Student: The target is an NADH:ubiquinone oxidoreductase 30kDa subunit domain-containing protein: MIKIEVSLENVRDKIKEFYKEKEWHFLTLNGVALEDNKVEIQWIFSKYEAMDEVVVFYAKIKYSEIVPSIVDIIPSAIISQREIVDMFGVEVEGSEKGLYLDEDSELRPLSCTVN
The starting nanobody, numbered sequentially, is: EVQLVESGGGLVEAGGSLRLSCVASGLTIDSYIMAWFRQVPGQEREFVSHIAPGRDHPYYADSVKGRFTISRDNAKNAMYLQMNELKPDDTAVYYCAAGRIFGPGLLRSSGYEFWGQGTQVTVSS

Backbone model:
């Protein structure tokens, strides 16, 4: 297992440079509770051909900080991003976008119809 | 030595309320995800609720959402479960648990490091 310390400011660029869809499987966005009102956020990858080869990008942050989304890089990350928001209250950029309007039948959708 | 001690269980009629307490020693609850599980004899422990540190973010099993409220008091190093609108199906031994790793494994007992001995809740019809 290789651990790579990142910041919220550089993690997207680090993952974008690292990630190759045919080589690496994104496992999950994880968190570890720390002392002093902090949490270690972890982006976890395993190699398809050697699943015991694991790379973890991590950042130690305060709960008040907003985690950037990587869904534009790795679409499957939406699942773990939604889970960490819903189950643990970690804020992830863009995770709450659109969910309220999709659940409220009183509001008209703003989407355009394409034929 | 870490100890989690539950209290507040008892016998109550359906529709009634109980408040469970979990007092911790040997750890500081504001650095842990604190949880309630329950168990009926012969079955696996069932997730009820957990509360994340930092913002005290609660999360509930669907079967208790809207009826149960989890909370913590960091000054007393204690966690609580307010149980309202109790049903016979809520009858179980309730356990307090503590863990650190955020993830779907926290819906399972294996995701937690420390456990209390349990307190019995019995809801009569």
């Amino acid at each position: 297992m290789i651990k790579i310390e990142v910041s919220l400011e550089n993690v997207r660029d680090k993952i974008k440079e690292f990630y190759k869809e045919k080589e690496w499987h994104f496992l999950t966005l994880n968190g570890v509770a720390l002392e002093d009102n902090k949490v270690e956020i972890q982006w976890i990858f395993s190699k398809y051909e050697a699943m015991d080869e694991v790379v973890v990008f991590y950042a130690k942050i305060k709960y008040s900080e907003i985690v950037p989304s990587i869904v534009d890089i790795i679409p499957s990350a939406i699942i773990s991003q939604r889970e960490i928001v819903d189950m643990f209250g970690v804020e992830v950029e863009g995770s709450e976008k659109g969910l309220y309007l999709d659940e409220d039948s009183e509001l008209r959708p703003l989407s355009c119809t394409v034929n | 030595e870490v100890q989690l001690v539950e209290s507040g269980g008892g016998l109550v009629e359906a529709g009634g309320s109980l408040r469970l307490s979990c007092v911790a020693s040997g750890l500081t609850i504001d650095s842990y995800i604190m949880a309630w599980f329950r168990q009926v004899p012969g079955q696996e422990r069932e997730f009820v609720s957990h509360i994340a540190p930092g913002r005290d973010h609660p999360y509930y099993a669907d079967s208790v959402k809207g009826r149960f409220t989890i909370s913590r008091d960091n000054a007393k190093n204690a966690m609580y479960l307010q149980m309202n609108e109790l049903k016979p199906d809520d009858t179980a031994v309730y356990y307090c648990a503590a863990g650190r790793i955020f993830g779907p494994g926290l819906l399972r007992s294996s995701g937690y490091e420390f456990w209390g001995q349990g307190t019995q809740v019995t809801v009569s019809s």

Tutor: All structures and binding outcomes here are computer predictions, not measurements.

Student: The first trial is I101L in the binder's CDR3, where isoleucine only grazes target N30 and G31. Is it predicted to out-bind the start?

Tutor: No, it ties, so the start remains the incumbent. Leucine grazes target G31 and V32, and binder H50 trades packing on target M87 for a hydrogen bond to its backbone. Neither side chain at 101 seems to contribute much.

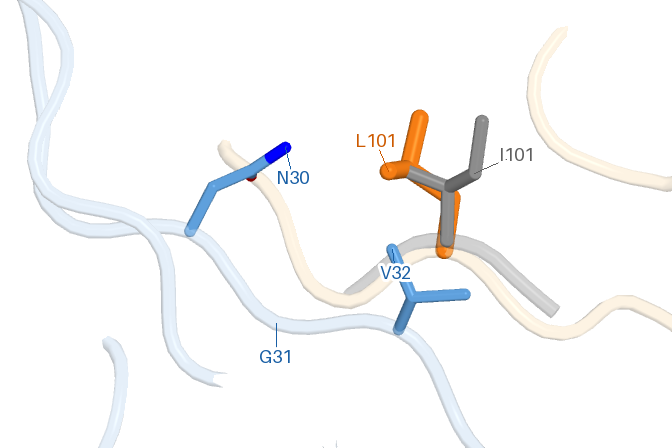
I101L beside target N30, G31 and V32, with the old side chain gray, the new orange and target residues blue. Only one of the repeated predictions is pictured each time, with dashes for its possible hydrogen bonds; the text follows the consensus of the predictions, so the two can differ.

Student: Binder F102 pairs backbones with target G31 and packs against G31, A33, V39, Y63, I84, F88 and V90. Is F102D predicted to be stronger, weaker or unchanged?

Tutor: Far weaker, with no reliable pose. Burying a charge in that largely hydrophobic pocket is probably costly.

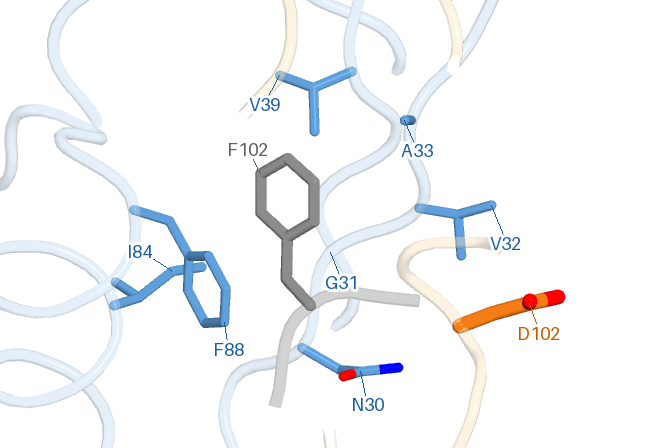
F102D overlaid on the earlier pose, near target G31, V39, I84 and F88.

Student: G54 in CDR2 brushes target N37 and Y63. Does G54L raise, lower or preserve predicted binding?

Tutor: It lowers it. Leucine packs against target Y63 and G89, and other contacts form, but binder S31 loses target E35. The loop may need glycine's small size or flexibility.

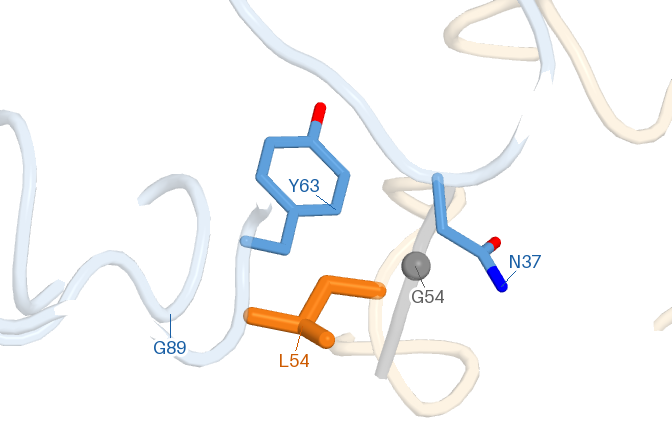
G54L with target N37, Y63 and G89.

Student: R100 in CDR3 rests on target A33 and pairs backbones with it. Can R100L beat the incumbent in the predictions?

Tutor: No, it falls short. The backbone bond survives, but the packing goes, as does binder S31's contact with target E35. Arginine's reach or charge may suit this strand, which carries that glutamate.

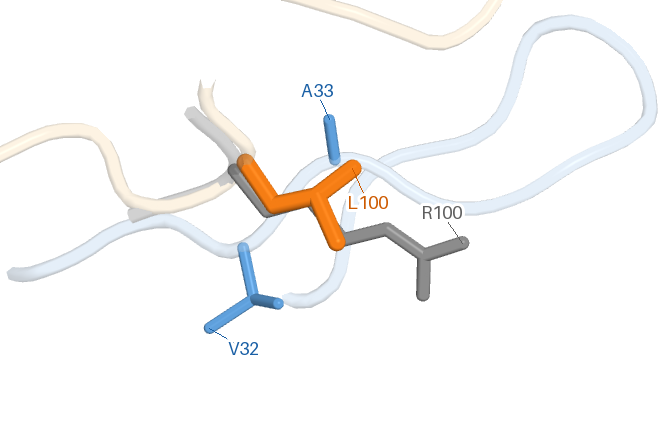
R100L with target V32 and A33.

Student: Where do the predictions put R100Y with CDR1's S31T, changing the residues on target A33 and E35 respectively?

Tutor: Among the weaker binders. Threonine keeps target E35, while tyrosine keeps the backbone bond and packs against target V32. Losing arginine again is a plausible cause, though threonine could share the blame.

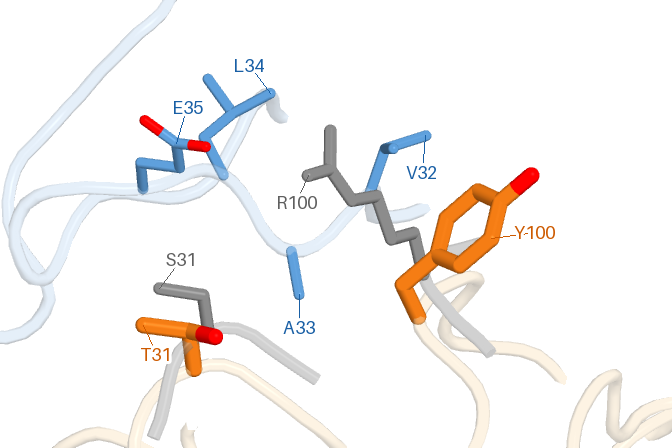
R100Y and S31T along target V32 to E35.

Student: Y59 in CDR2 lies against target D86 and M87, and P104 in CDR3 skims target E83. What do Y59L and P104K do to modelled binding?

Tutor: They lower it sharply, leaving no trustworthy pose. Losing tyrosine's broad contact with the target helix may matter, but this trial cannot separate the changes.

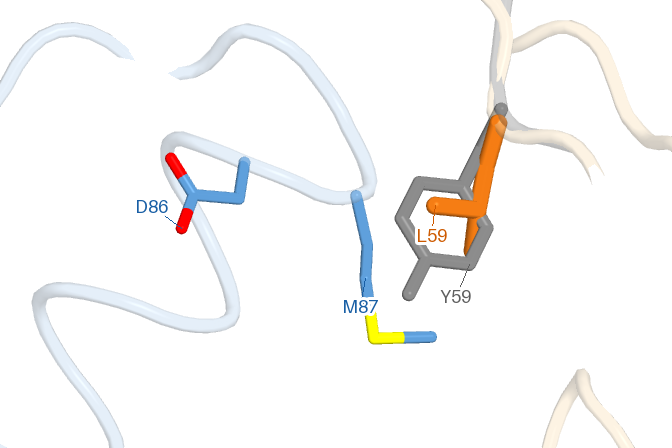
Y59L overlaid on the earlier pose, near target D86 and M87.

Student: Binder S31 meets target E35, and binder G54 lies near target N37 and Y63. Is S31Q with G54K expected to out-bind the incumbent?

Tutor: No, it falls far short and has no dependable pose. Crowding at 54 would fit the leucine result, though glutamine may also hurt.

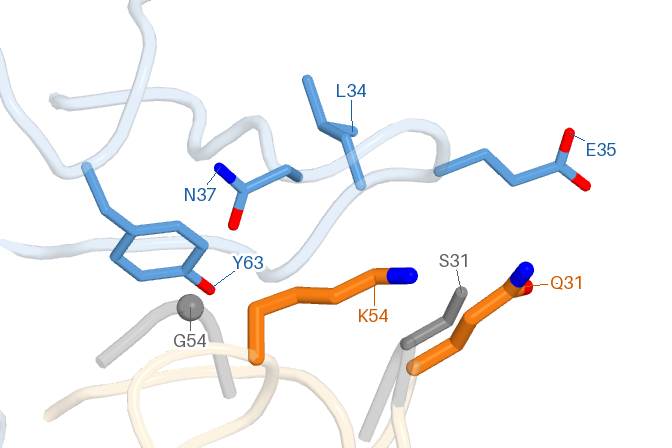
G54K and S31Q with target L34, E35, N37 and Y63.

Student: S31N changes that same neighbor of target E35, and G103S changes a CDR3 glycine grazing target N30, M87 and F88. Together, are they stronger, weaker or no different?

Tutor: Stronger, by prediction, and this becomes the incumbent. Both positions keep their contacts, while binder I33 gains packing on target F88 and binder H50 bonds to target M87's backbone. The loops may settle better, but neither change can take sole credit.

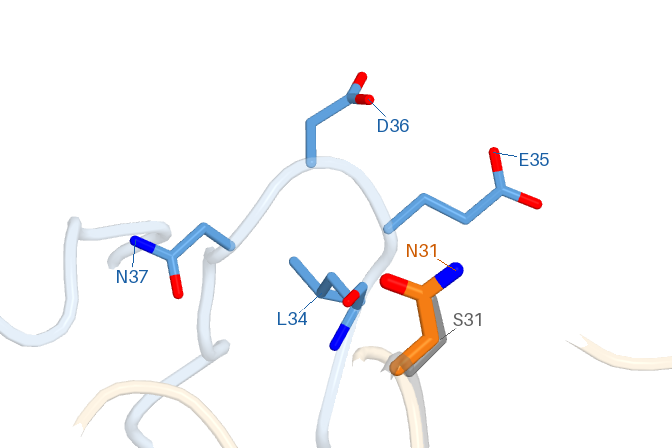
S31N beside target L34 to N37.

Student: In CDR2, P53 sits on target Y63, while H57 bonds to target D86's backbone and contacts F88 and G89. How does P53S with H57I affect computed binding?

Tutor: It drops steeply, and no convincing pose emerges. Isoleucine's side chain cannot hydrogen-bond and serine lacks proline's rigidity, so either could unsettle the loop.

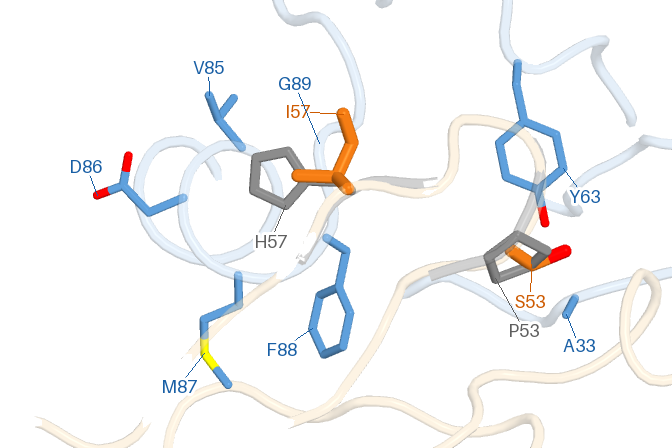
H57I and P53S overlaid on the earlier pose, near target Y63, D86 and F88.

Student: Binder N31 touches target E35, and binder S103 skims target N30, M87 and F88. Can N31T with S103K improve on the incumbent's predicted binding?

Tutor: No, it does far worse, without a reliable pose. Lysine's charge may sit badly beside those hydrophobic residues, although threonine at 31 also appears in an earlier weaker pair.

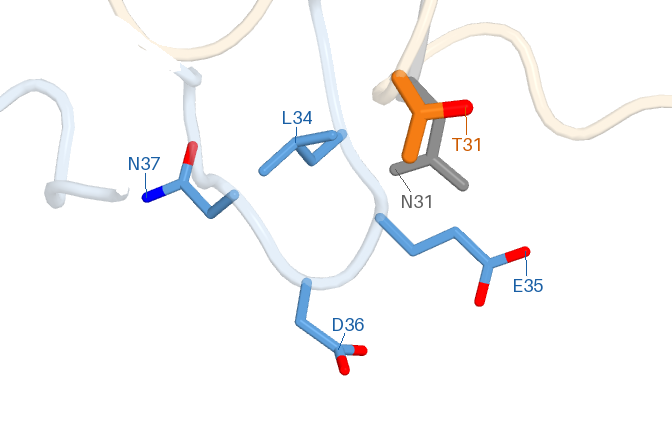
N31T overlaid on the earlier pose, near target L34 to N37.

Student: L106 in CDR3 leans on target F88. How would you classify L106N?

Tutor: As a stronger predicted binder, and the new incumbent. Asparagine only brushes target M87, but binder P104 gains packing against target S80. Perhaps the change lets CDR3 seat better along the helix.

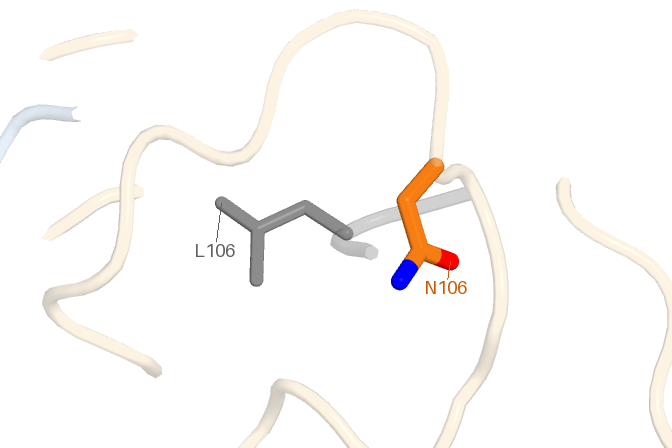
L106N, with the old binder overlaid on the new pose.

Student: I33 in CDR1 contacts target F88, and binder F102 fills the pocket of target G31, A33, V39, Y63, F88 and V90. Does I33V with F102M raise, lower or preserve predicted affinity?

Tutor: It raises it, and both changes carry forward. Valine makes no steady contact. Methionine keeps the backbone bond and the pocket contacts except V90, while binder I101 loses packing on target V32. These losses do not explain the gain, and neither change is tested alone.

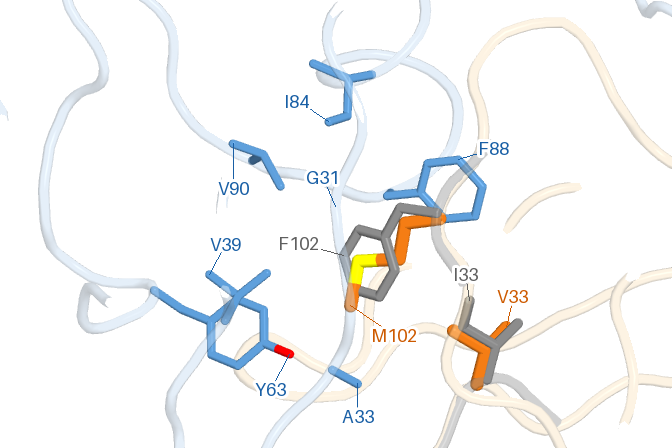
F102M and I33V with target G31, A33, V39, Y63 and F88.

Student: Binder N31 still rests on target E35. Is the reversal N31S predicted to out-bind the incumbent?

Tutor: No, it ties, so N31 stays. Serine only grazes target A33 through D36. Asparagine seems dispensable here, hinting that G103S matters more in their joint gain.

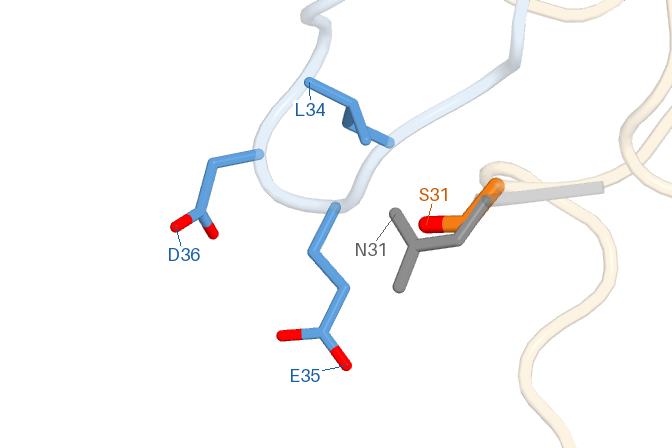
N31S with target L34, E35 and D36.

Student: The backbone of G105 in CDR3 hydrogen-bonds to target E83. Is G105E stronger, weaker or unchanged?

Tutor: Unchanged in predicted binding, so glycine stays. Glutamate finds no steady partner, binder P104 loses packing on target L29 and S80, and binder R100 loses it on target A33. Binder N106 gains target F88, which may compensate.

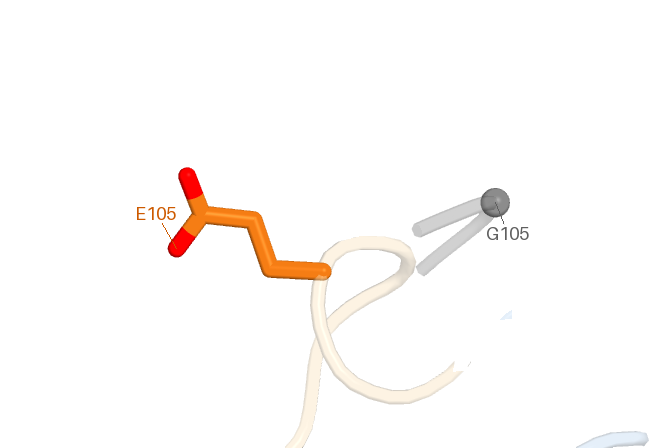
G105E, with the old binder overlaid on the new pose.

Student: What does N31S with S103Q do to expected binding, given that the old residues contact target E35 and brush target N30, M87 and F88, respectively?

Tutor: It preserves it, and the incumbent stands. Serine again skims target A33 through D36, and glutamine keeps the light contacts at 103. That position apparently has room for a longer neutral side chain.

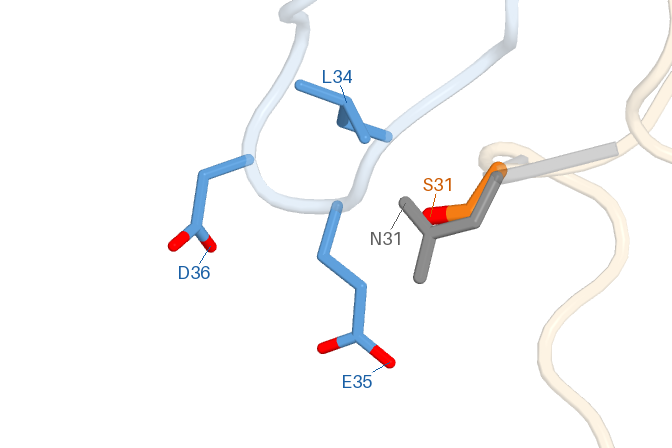
N31S beside target L34, E35 and D36.

Student: Binder P104 now packs against target L29, S80, E83 and I84, beside binder G105's bond to E83. Can P104K with G105A win in the predictions?

Tutor: No, it ties and is set aside. Lysine forms a salt bridge with target E83, while alanine has no steady contact. Binder V33 and N106 reach target F88, and binder S103 bonds to target N30, plausibly offsetting the losses. Tolerance of lysine here points toward Y59L in the earlier collapse, though the background differs.

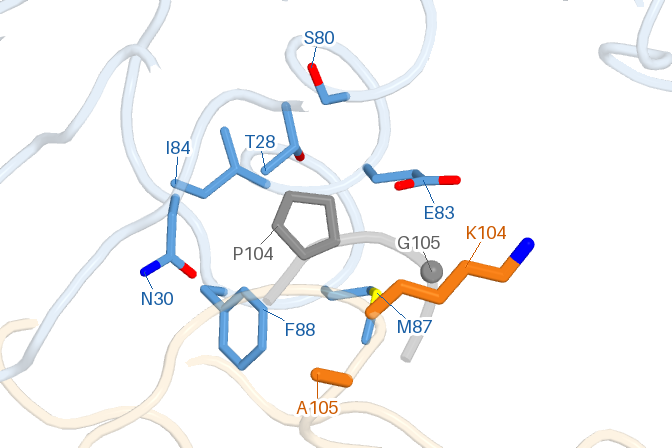
P104K and G105A with target N30, S80, E83 and I84.

Student: P104H replaces that same proline, and L107I changes a CDR3 leucine resting on target M87. Which category does the pair fall into?

Tutor: Weaker, by prediction. Histidine packs only against target E83, and isoleucine scarcely reaches M87. Binder H50 and R55 lose their bonds to the backbones of target M87 and Y63, and binder Y59 loses target D86. A poorer fit on the helix may disturb CDR2.

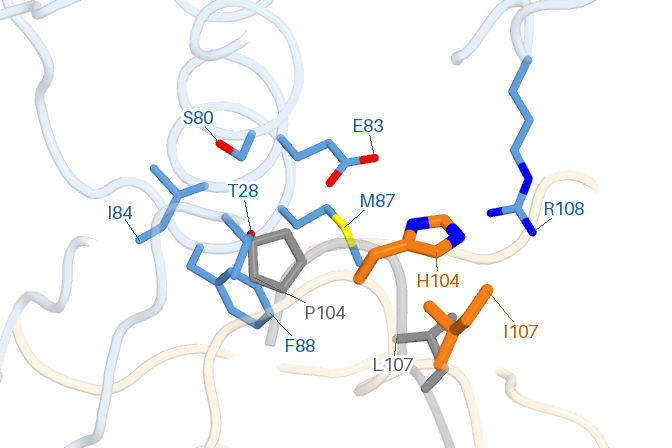
P104H and L107I with target S80, E83, I84 and M87.

Student: Binder M102 occupies the pocket by target G31, and binder G105 bonds to target E83. Does M102L with G105A move predicted binding up, down or neither?

Tutor: Neither, so the incumbent remains. Leucine keeps the backbone bond and contacts target G31, V32, A33 and F88, while alanine has no steady partner. The same CDR2 contacts vanish as in the previous trial, so their loss alone need not hurt. Binder P104 and N106 gain target M87 and F88 respectively, perhaps compensating.

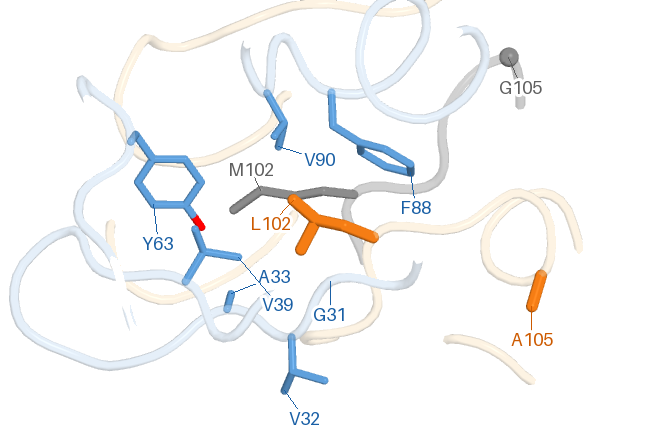
M102L and G105A with target G31, V32, A33 and F88.

Student: Which design is best overall?

Tutor: The one carrying S31N, I33V, F102M, G103S and L106N, with a confidently modelled interface and far better predicted binding than the start: EVQLVESGGGLVEAGGSLRLSCVASGLTIDNYVMAWFRQVPGQEREFVSHIAPGRDHPYYADSVKGRFTISRDNAKNAMYLQMNELKPDDTAVYYCAAGRIMSPGNLRSSGYEFWGQGTQVTVSS

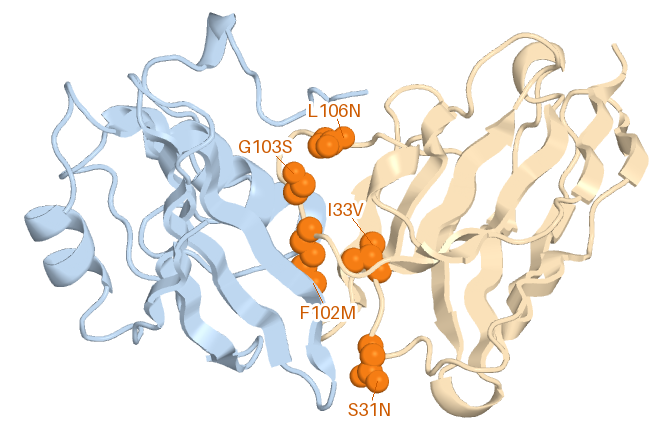
The final complex, with the target pale blue, the binder pale orange and changed side chains as orange spheres.

Student: What does this target want from a binder?

Tutor: The predictions favor backbone pairing from binder 100 and 102 to target A33 and G31, with arginine at 100 and a hydrophobic side chain such as methionine at 102. Binder H50, A52, H57, Y59 and L107 cover target D86 to F88 with rings, nonpolar surface and histidine hydrogen bonds. Binder P53 meets target Y63, and binder R55 forms a salt bridge with target E91.

They also favor asparagine over leucine at binder 106, and accept serine or asparagine at 31, neutral polar residues at 103, proline or lysine at 104, and some variety at 105. They argue against aspartate at 102, bulk at 54 and replacing R100. Paired changes also suggest caution with lysine at 103 and with altering P53, H57, Y59 or L107.